# Side-chain replacements in a nanobody designed against a toxin-antitoxin repressor

The starting design is a nanobody modelled against the cytotoxic translational repressor of a toxin-antitoxin stability system from Anaerocolumna cellulosilytica. The structures and the effect of every sequence change come from computational prediction, not measurement.

Target sequence: MDGGNEGGSKTKVEVPKNVERQVKKLSPEAKKGYDKAIDALENGNTQGLNEHPLSGDRKGQWAVDMKGTGKGRGKGRIIYEKGKDGIIKIIEILTDHNY

Starting design: QVQLVESGGGSVQAGGSLRLSCAASGNISDYLYVGWFRQAPGKEREGVAALLIDYGRAYYADSVKGRFTVSLDNAKNTVYLQMNSLKPEDTALYYCAAQGYGGPIRPLKPSAYNYWGQGTQVTVSA

Here is the predicted structure of the unmutated complex.
């Protein structure tokens, strides 16, 4: 029984060009938070990032925090879908938002 | 900055169909959502359908699910709303709108949308 999914399973995360453009505009601290969040999503280890589903007209979407470094906390969040195929599809990056 | 122009509205009897078009100036694929909204006299503007552009995922108000379909033709830079099995309750001024990145994630919430067309009237008679 080879462990194709178990020994090295890594969730595929799709980041479209429009989101890559958002990432380029992030502060260095927010970029570190983004990179850590993407890594966490890829590894299925989002504990501590406040991963939660959204509701209402956003049903099917999820959010995780983009934690910053240094003083003050970044309020950034990554919004994504969890596809039935196991692929995480990044929708956008938000700072200072209500959801 | 995108400009949006709706067309295809008109009068139709109940049970009929209409297809609305929303022609965009500028590349609609640079936006997060494009959506259709409507406002009947004396009522608040409400979300009807929205398309998450990068992934083609559609969202619908419960009142129109199964009857309306939103779609995008990238080559024509045009968003469509196919409306089937129309009811008198669908009578309203229909708007096309687009939501840029960095704003709240509310596909069917009018306040989340930044760019609006002028609207096209749909009237469904019994």

Residues are numbered sequentially along each chain, without an antibody numbering scheme. In CDR1, S29 and D30 meet the target's helix at N18 and R21. In CDR2, L52, Y55 and R57 lie against target strands bearing E81, K89, I90 and I91. CDR3 reaches from the helix, past the target's E92 and L94, to its loop at D57 and R58. Each step alters the parent sequence, meaning the best design so far, and is judged against it.

## Y101P

The replacement Y101P, in CDR3, gives a poorer predicted binder. The tyrosine hydrogen-bonds to the target's N18 and packs against its N18, Q22 and E92. Proline lacks that reach and constrains the backbone, either of which could matter. The variant has no reliable placement on the target, and the parent sequence stays.

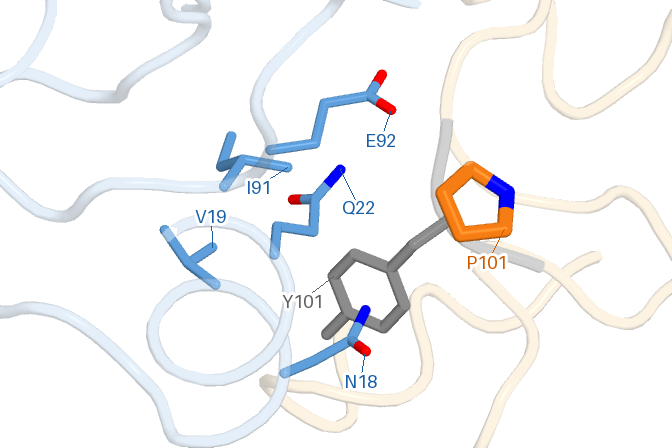
Y101P near the target's N18, Q22 and E92, with the old side chain gray, the new one orange and target residues blue. Only one of the repeated predictions is pictured each time, with dashes for its possible hydrogen bonds; the description keeps to bonds found in a majority of the models.

## S29D

S29D, in CDR1, is expected to hurt and is not kept. The serine bonds to the target's N18 through its backbone, which aspartate could also do. The new contacts cannot be modelled with confidence, so the loss is unexplained.

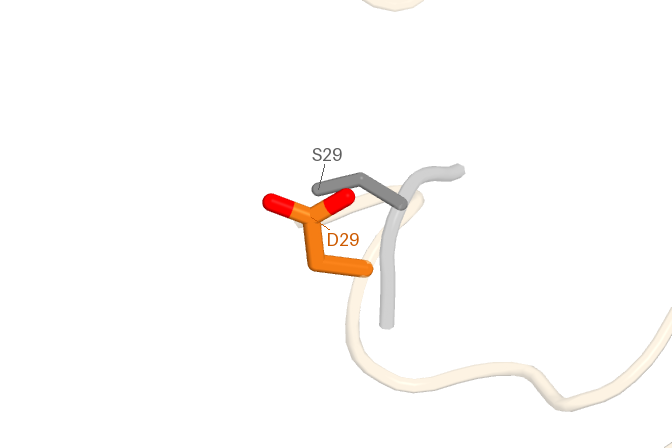
S29D, with no target residue near enough to be drawn.

## Y55G and P107E

Y55G in CDR2 and P107E in CDR3 together make the design less likely to bind, by the model. Y55 rests on the target's P16, K89 and I90 and hydrogen-bonds to the backbone of I90, while P107 touches the target's D57. Glycine removes the ring, and glutamate could bring a negative charge beside an aspartate. Either may be responsible, but the binding mode is uncertain. Both are dropped.

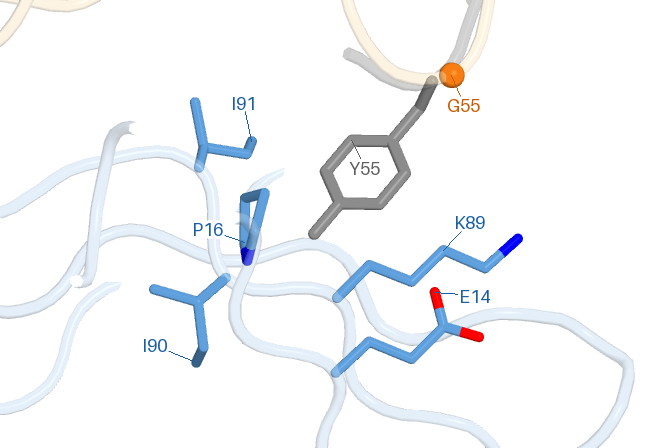
Y55G, overlaid on the parent's pose, near the target's P16, K89 and I90.

## Y101P and P107L

Y101P and P107L, both in CDR3, are expected to reduce affinity. They alter the side chains that touch the target's helix and its D57, and no dependable pose results. Y101P is already unfavorable alone, so this discarded pair says little about leucine.

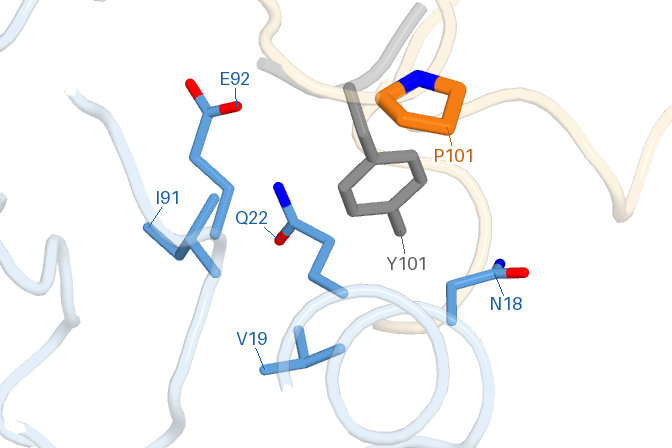
Y101P, overlaid on the parent's pose, near the target's N18, Q22 and E92.

## R57S and Q99R

R57S in CDR2 with Q99R in CDR3 yields a poorer predicted binder. The binder's R57 forms a salt bridge with the target's E81, whereas Q99 has no consistent partner. Losing the charge pair is a plausible cause, although the variant's placement is unresolved and the two effects cannot be separated. The parent sequence is retained.

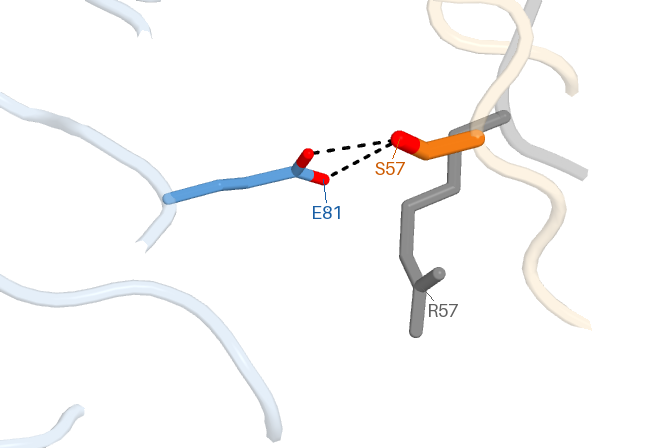
R57S beside the target's E81.

## L52G

With L52G, in CDR2, the design is less likely to bind, by the model. The leucine packs against the target's I91, and glycine would leave this hydrophobic contact unfilled. That remains an inference, since the variant cannot be placed reliably. Leucine stays.

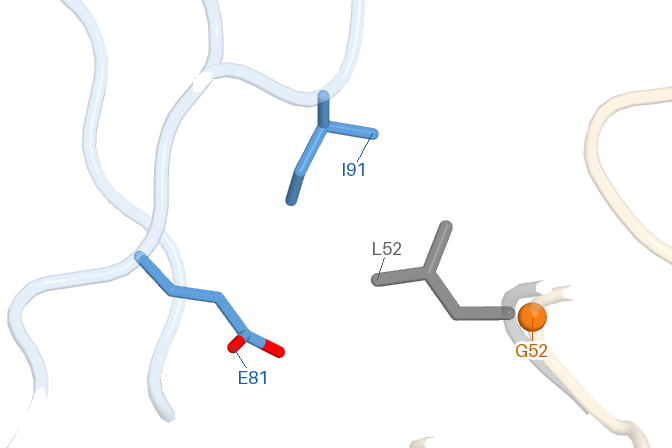
L52G, overlaid on the parent's pose, near the target's E81 and I91.

## I105M

I105M, in CDR3, is expected to reduce affinity. The isoleucine sits among the target's R58, I79, E92 and L94, with a backbone hydrogen bond to R58. Methionine is also hydrophobic, but longer and unbranched, so shape may matter here. No trustworthy pose is available to check this, and isoleucine is kept.

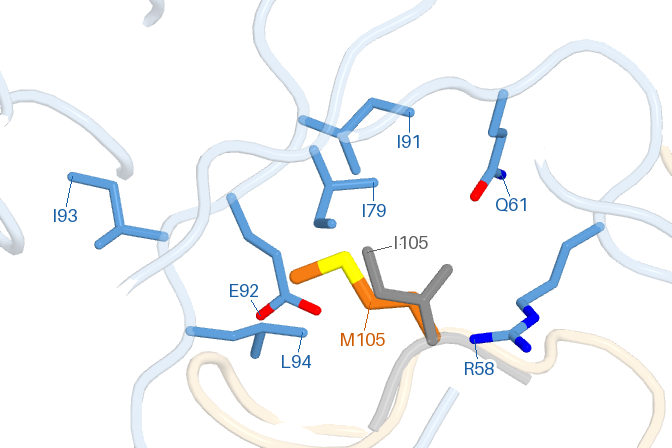
I105M among the target's R58, I79, E92 and L94.

## L108F

L108F, in CDR3, leaves predicted binding about the same. Leucine packs on the target's D57 and bonds to it through the backbone, while phenylalanine only grazes it. Elsewhere, the binder's I105 gains contact with the target's I91 as L32 loses it, and its R57 adds packing on the target's E81. These shifts may offset one another, and the parent sequence is unchanged.

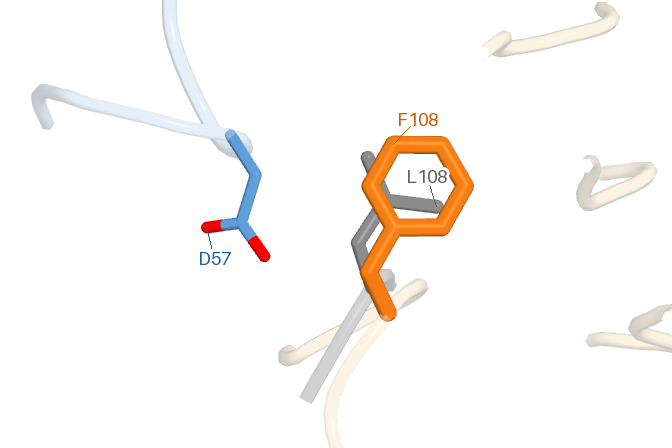
L108F beside the target's D57.

## R57K and G103L

R57K in CDR2 and G103L in CDR3 are together expected to hurt. Lysine keeps the charge facing the target's E81 but has less reach than arginine. Leucine adds bulk where glycine only brushes the target's E92 and L94. With the variant's position in doubt, neither can be singled out, and neither is kept.

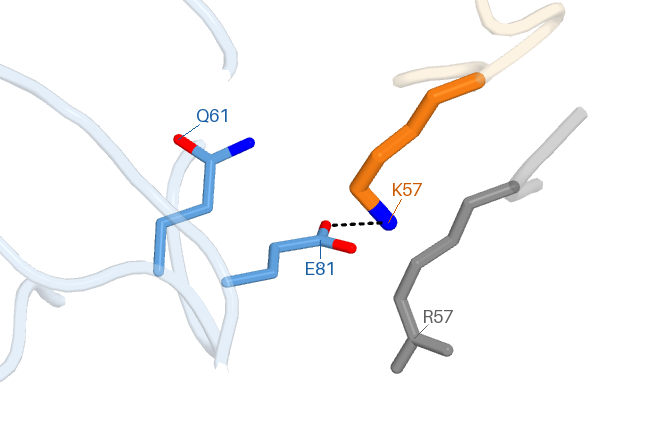
R57K near the target's Q61 and E81.

## Q99R and P107L

Q99R and P107L, both in CDR3, produce a far better predicted binder. Where glutamine had no steady contact, R99 forms a salt bridge with the target's E92, despite lying near the like charge of the target's R58. L107 packs on the target's D57 and R58 and makes a backbone hydrogen bond to D57, plausibly through the amide hydrogen that proline lacks. In CDR1, Y31 and L32 also gain contacts with the target's N18.

Both replacements appeared earlier in unfavorable pairs, so a poor pair need not condemn each member. Neither is tested alone, and the credit belongs to the combination, which becomes the parent sequence.

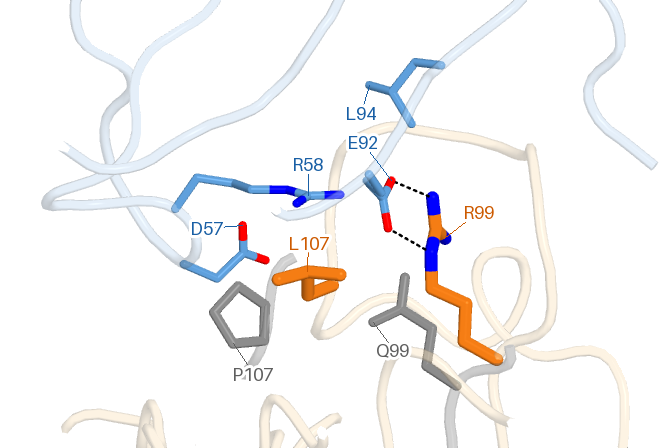
Q99R and P107L near the target's D57, R58, E92 and L94.

## Y101R and L107Y

Y101R and L107Y, both in CDR3, are expected to reduce affinity greatly. In the parent sequence, Y101 rests on the target's Q22 and L107 on its D57 and R58. Arginine brings positive charge toward an already basic helix, and tyrosine may crowd the loop. Both ideas are tentative because no credible pose emerges, and the pair is rejected.

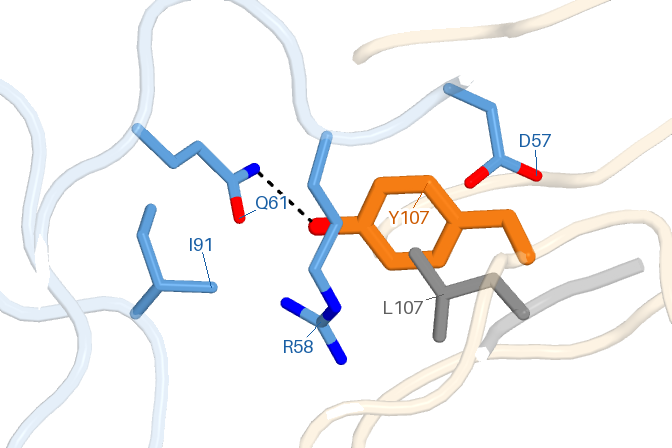
L107Y near the target's D57, R58, Q61 and I91.

## D30L and Y101P

D30L in CDR1 with Y101P in CDR3 makes the design much less likely to bind, by the model. Leucine gives up the salt bridge to the target's R21 and hardly reaches the helix, while proline still touches the target's Q22. The binder's Y31 and L32 also lose the target's N18. A looser hold on the helix may explain the result, though neither replacement is isolated here. Both are set aside.

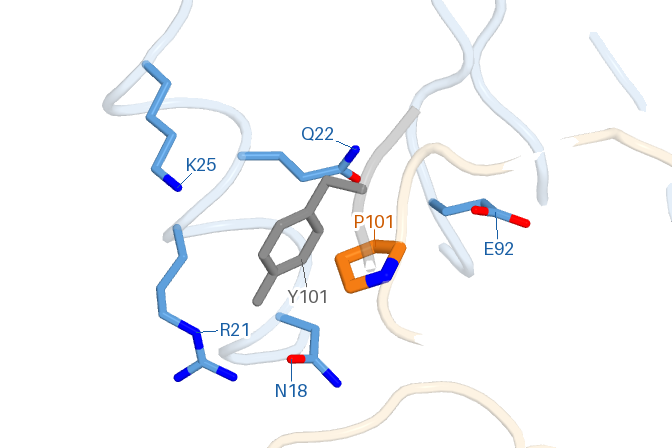
Y101P near the target's N18, R21, Q22 and E92.

## R57S

R57S, in CDR2, gives a far poorer predicted binder. Arginine both packs against the target's E81 and pairs with its charge, whereas serine offers only a hydrogen bond. Removing the positive charge near the target's K89 evidently does not compensate, and the binder's Y31, L32 and D54 also lose contact with the target's N18. This single replacement suggests that the salt bridge matters, and arginine stays.

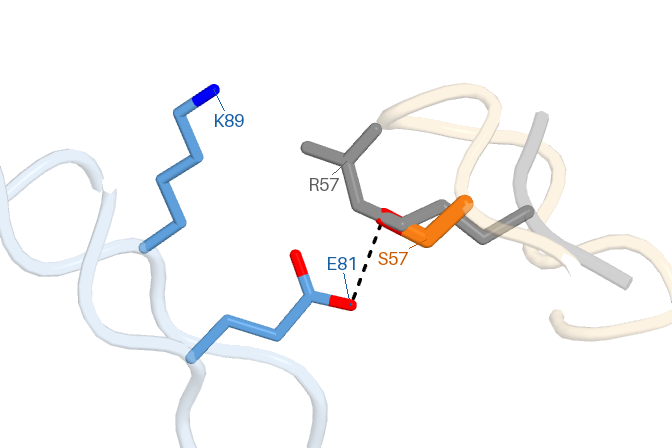
R57S near the target's E81 and K89.

## Y101P and I105F

The CDR3 replacements Y101P and I105F are expected to hurt. Proline keeps contact with the target's Q22. Phenylalanine retains isoleucine's contacts with the target's L54, R58 and L94 and additionally reaches the target's Y99. However, the binder's S29, Y31 and L32 all lose the target's N18, which may outweigh the extra packing. The pair is not carried forward.

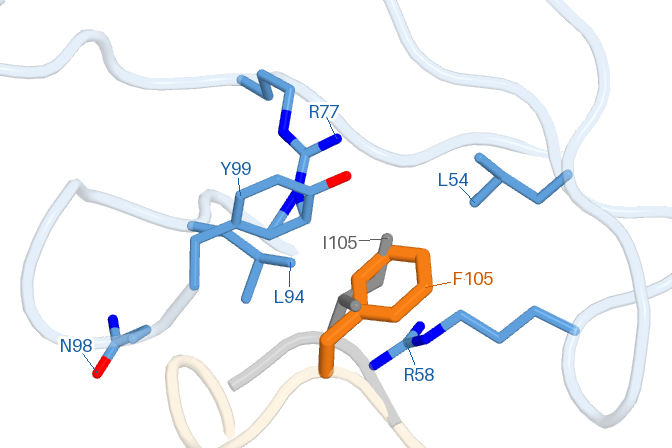
I105F among the target's L54, R58, L94 and Y99.

## Y33G and R57T

Y33G in CDR1 and R57T in CDR2 are expected to reduce affinity. Glycine loses the tyrosine's hydrogen bond to the target's Q61, although the binder's Y59 picks up that partner. Threonine packs on and hydrogen-bonds to the target's E81 but supplies no charge. The result fits a preference for arginine without isolating it, and the parent sequence stands.

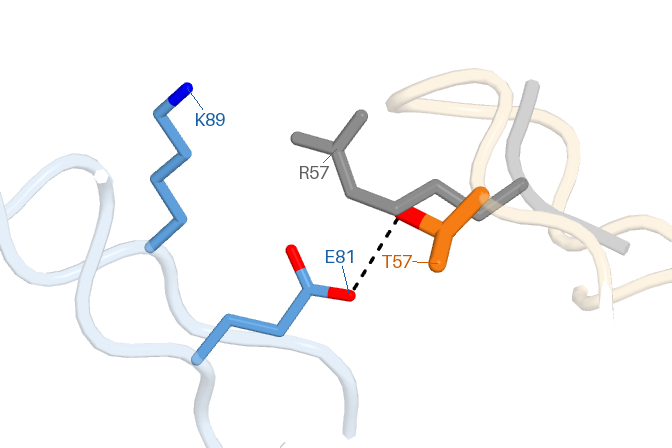
R57T near the target's E81 and K89.

## Y101L and I105F

Y101L with I105F, both in CDR3, is a poorer predicted binder. L101 touches the target's N18 and R21 as well as Q22, and F105 keeps isoleucine's partners. Meanwhile the binder's Y59 and R106 lose contacts with the target's loop from S55 to D57. Broader contact at one site may come at the expense of another, and neither replacement is retained.

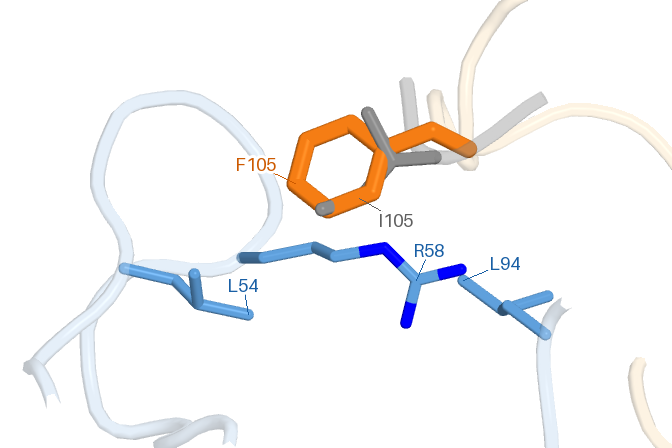
I105F among the target's L54, R58 and L94.

## L32N

L32N, in CDR1, is expected to enhance affinity. Leucine packs on the target's N18 and E92. Asparagine keeps the E92 contact and hydrogen-bonds to the backbone of the target's I91, suggesting that a small polar amide suits this strand better. The binder's Y101 gains packing on the target's V19 and E92, and G102 gains a backbone bond to E92.

The binder's Y31 and D54 lose their bonds to the target's N18, so those losses alone are unlikely to explain the earlier setbacks. This variant becomes the parent sequence.

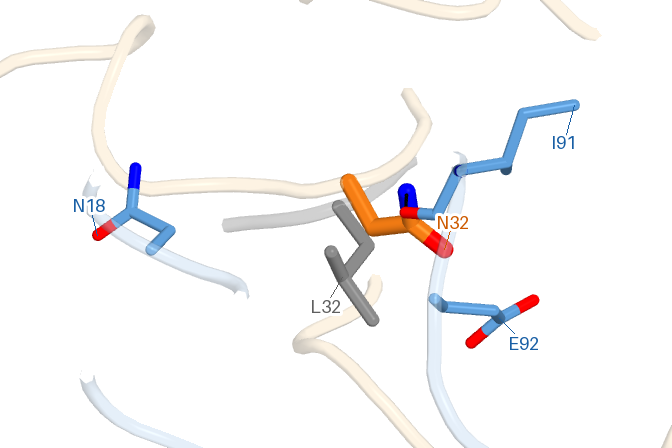
L32N near the target's N18, I91 and E92.

## I105W

I105W, in CDR3, makes the design far less likely to bind, by the model. Isoleucine fits against the target's R58 and L94, with its backbone bonded to R58. Tryptophan may be too bulky for this space, although the variant's contacts cannot be established. Isoleucine is retained.

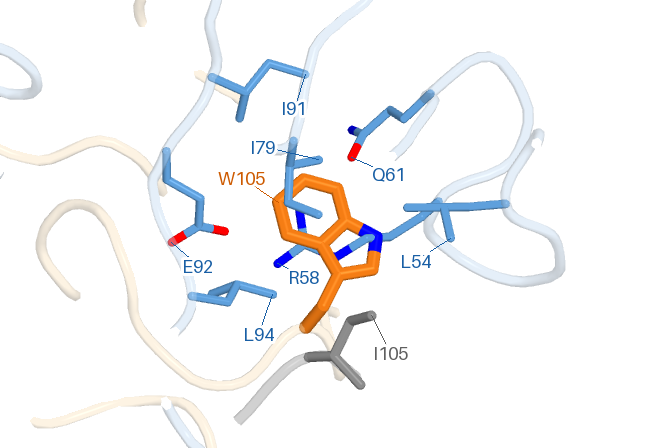
I105W, overlaid on the parent's pose, near the target's R58, I79, E92 and L94.

## The resulting design and what the target favors

The best design carries L32N, Q99R and P107L. It is a far better predicted binder than the starting design, and its interface is modelled with confidence.

Final design: QVQLVESGGGSVQAGGSLRLSCAASGNISDYNYVGWFRQAPGKEREGVAALLIDYGRAYYADSVKGRFTVSLDNAKNTVYLQMNSLKPEDTALYYCAARGYGGPIRLLKPSAYNYWGQGTQVTVSA

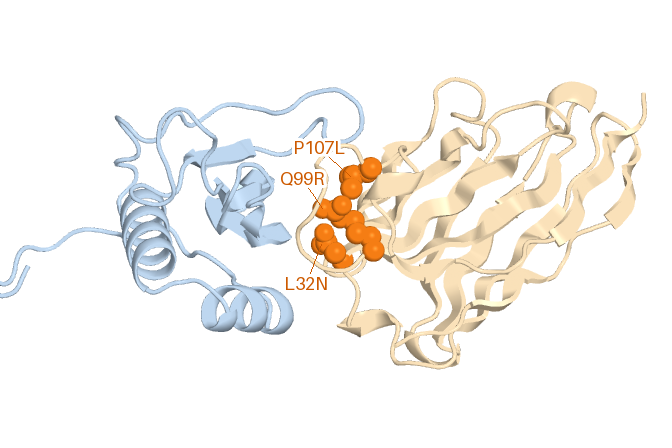
The final complex, with the target pale blue, the binder pale orange and the side chains that differ from the start as orange spheres.

The predictions favor a binder that meets the target's acidic strand residues with arginines: R57 against E81 and, introduced together with L107, R99 against E92. Along the target's strand from K89 to E92, they favor asparagine at binder position 32 for a hydrogen bond to the backbone, with L52 and Y55 providing packing. At the target's D57 and R58, the binder's I105, L107 and L108 supply backbone hydrogen bonds, and compact, branched hydrophobic side chains appear to suit positions 105 and 107. Against the target's helix, the preferred designs keep S29 and Y101.

The predictions argue against removing the charge at binder position 57, placing glycine at 52, aspartate at 29 or proline at 101, and putting methionine or tryptophan at 105. Glycine at 33 or 55, leucine at 30, phenylalanine at 105, and glutamate or tyrosine at 107 appear only in unfavorable pairs, so the case against each is less certain.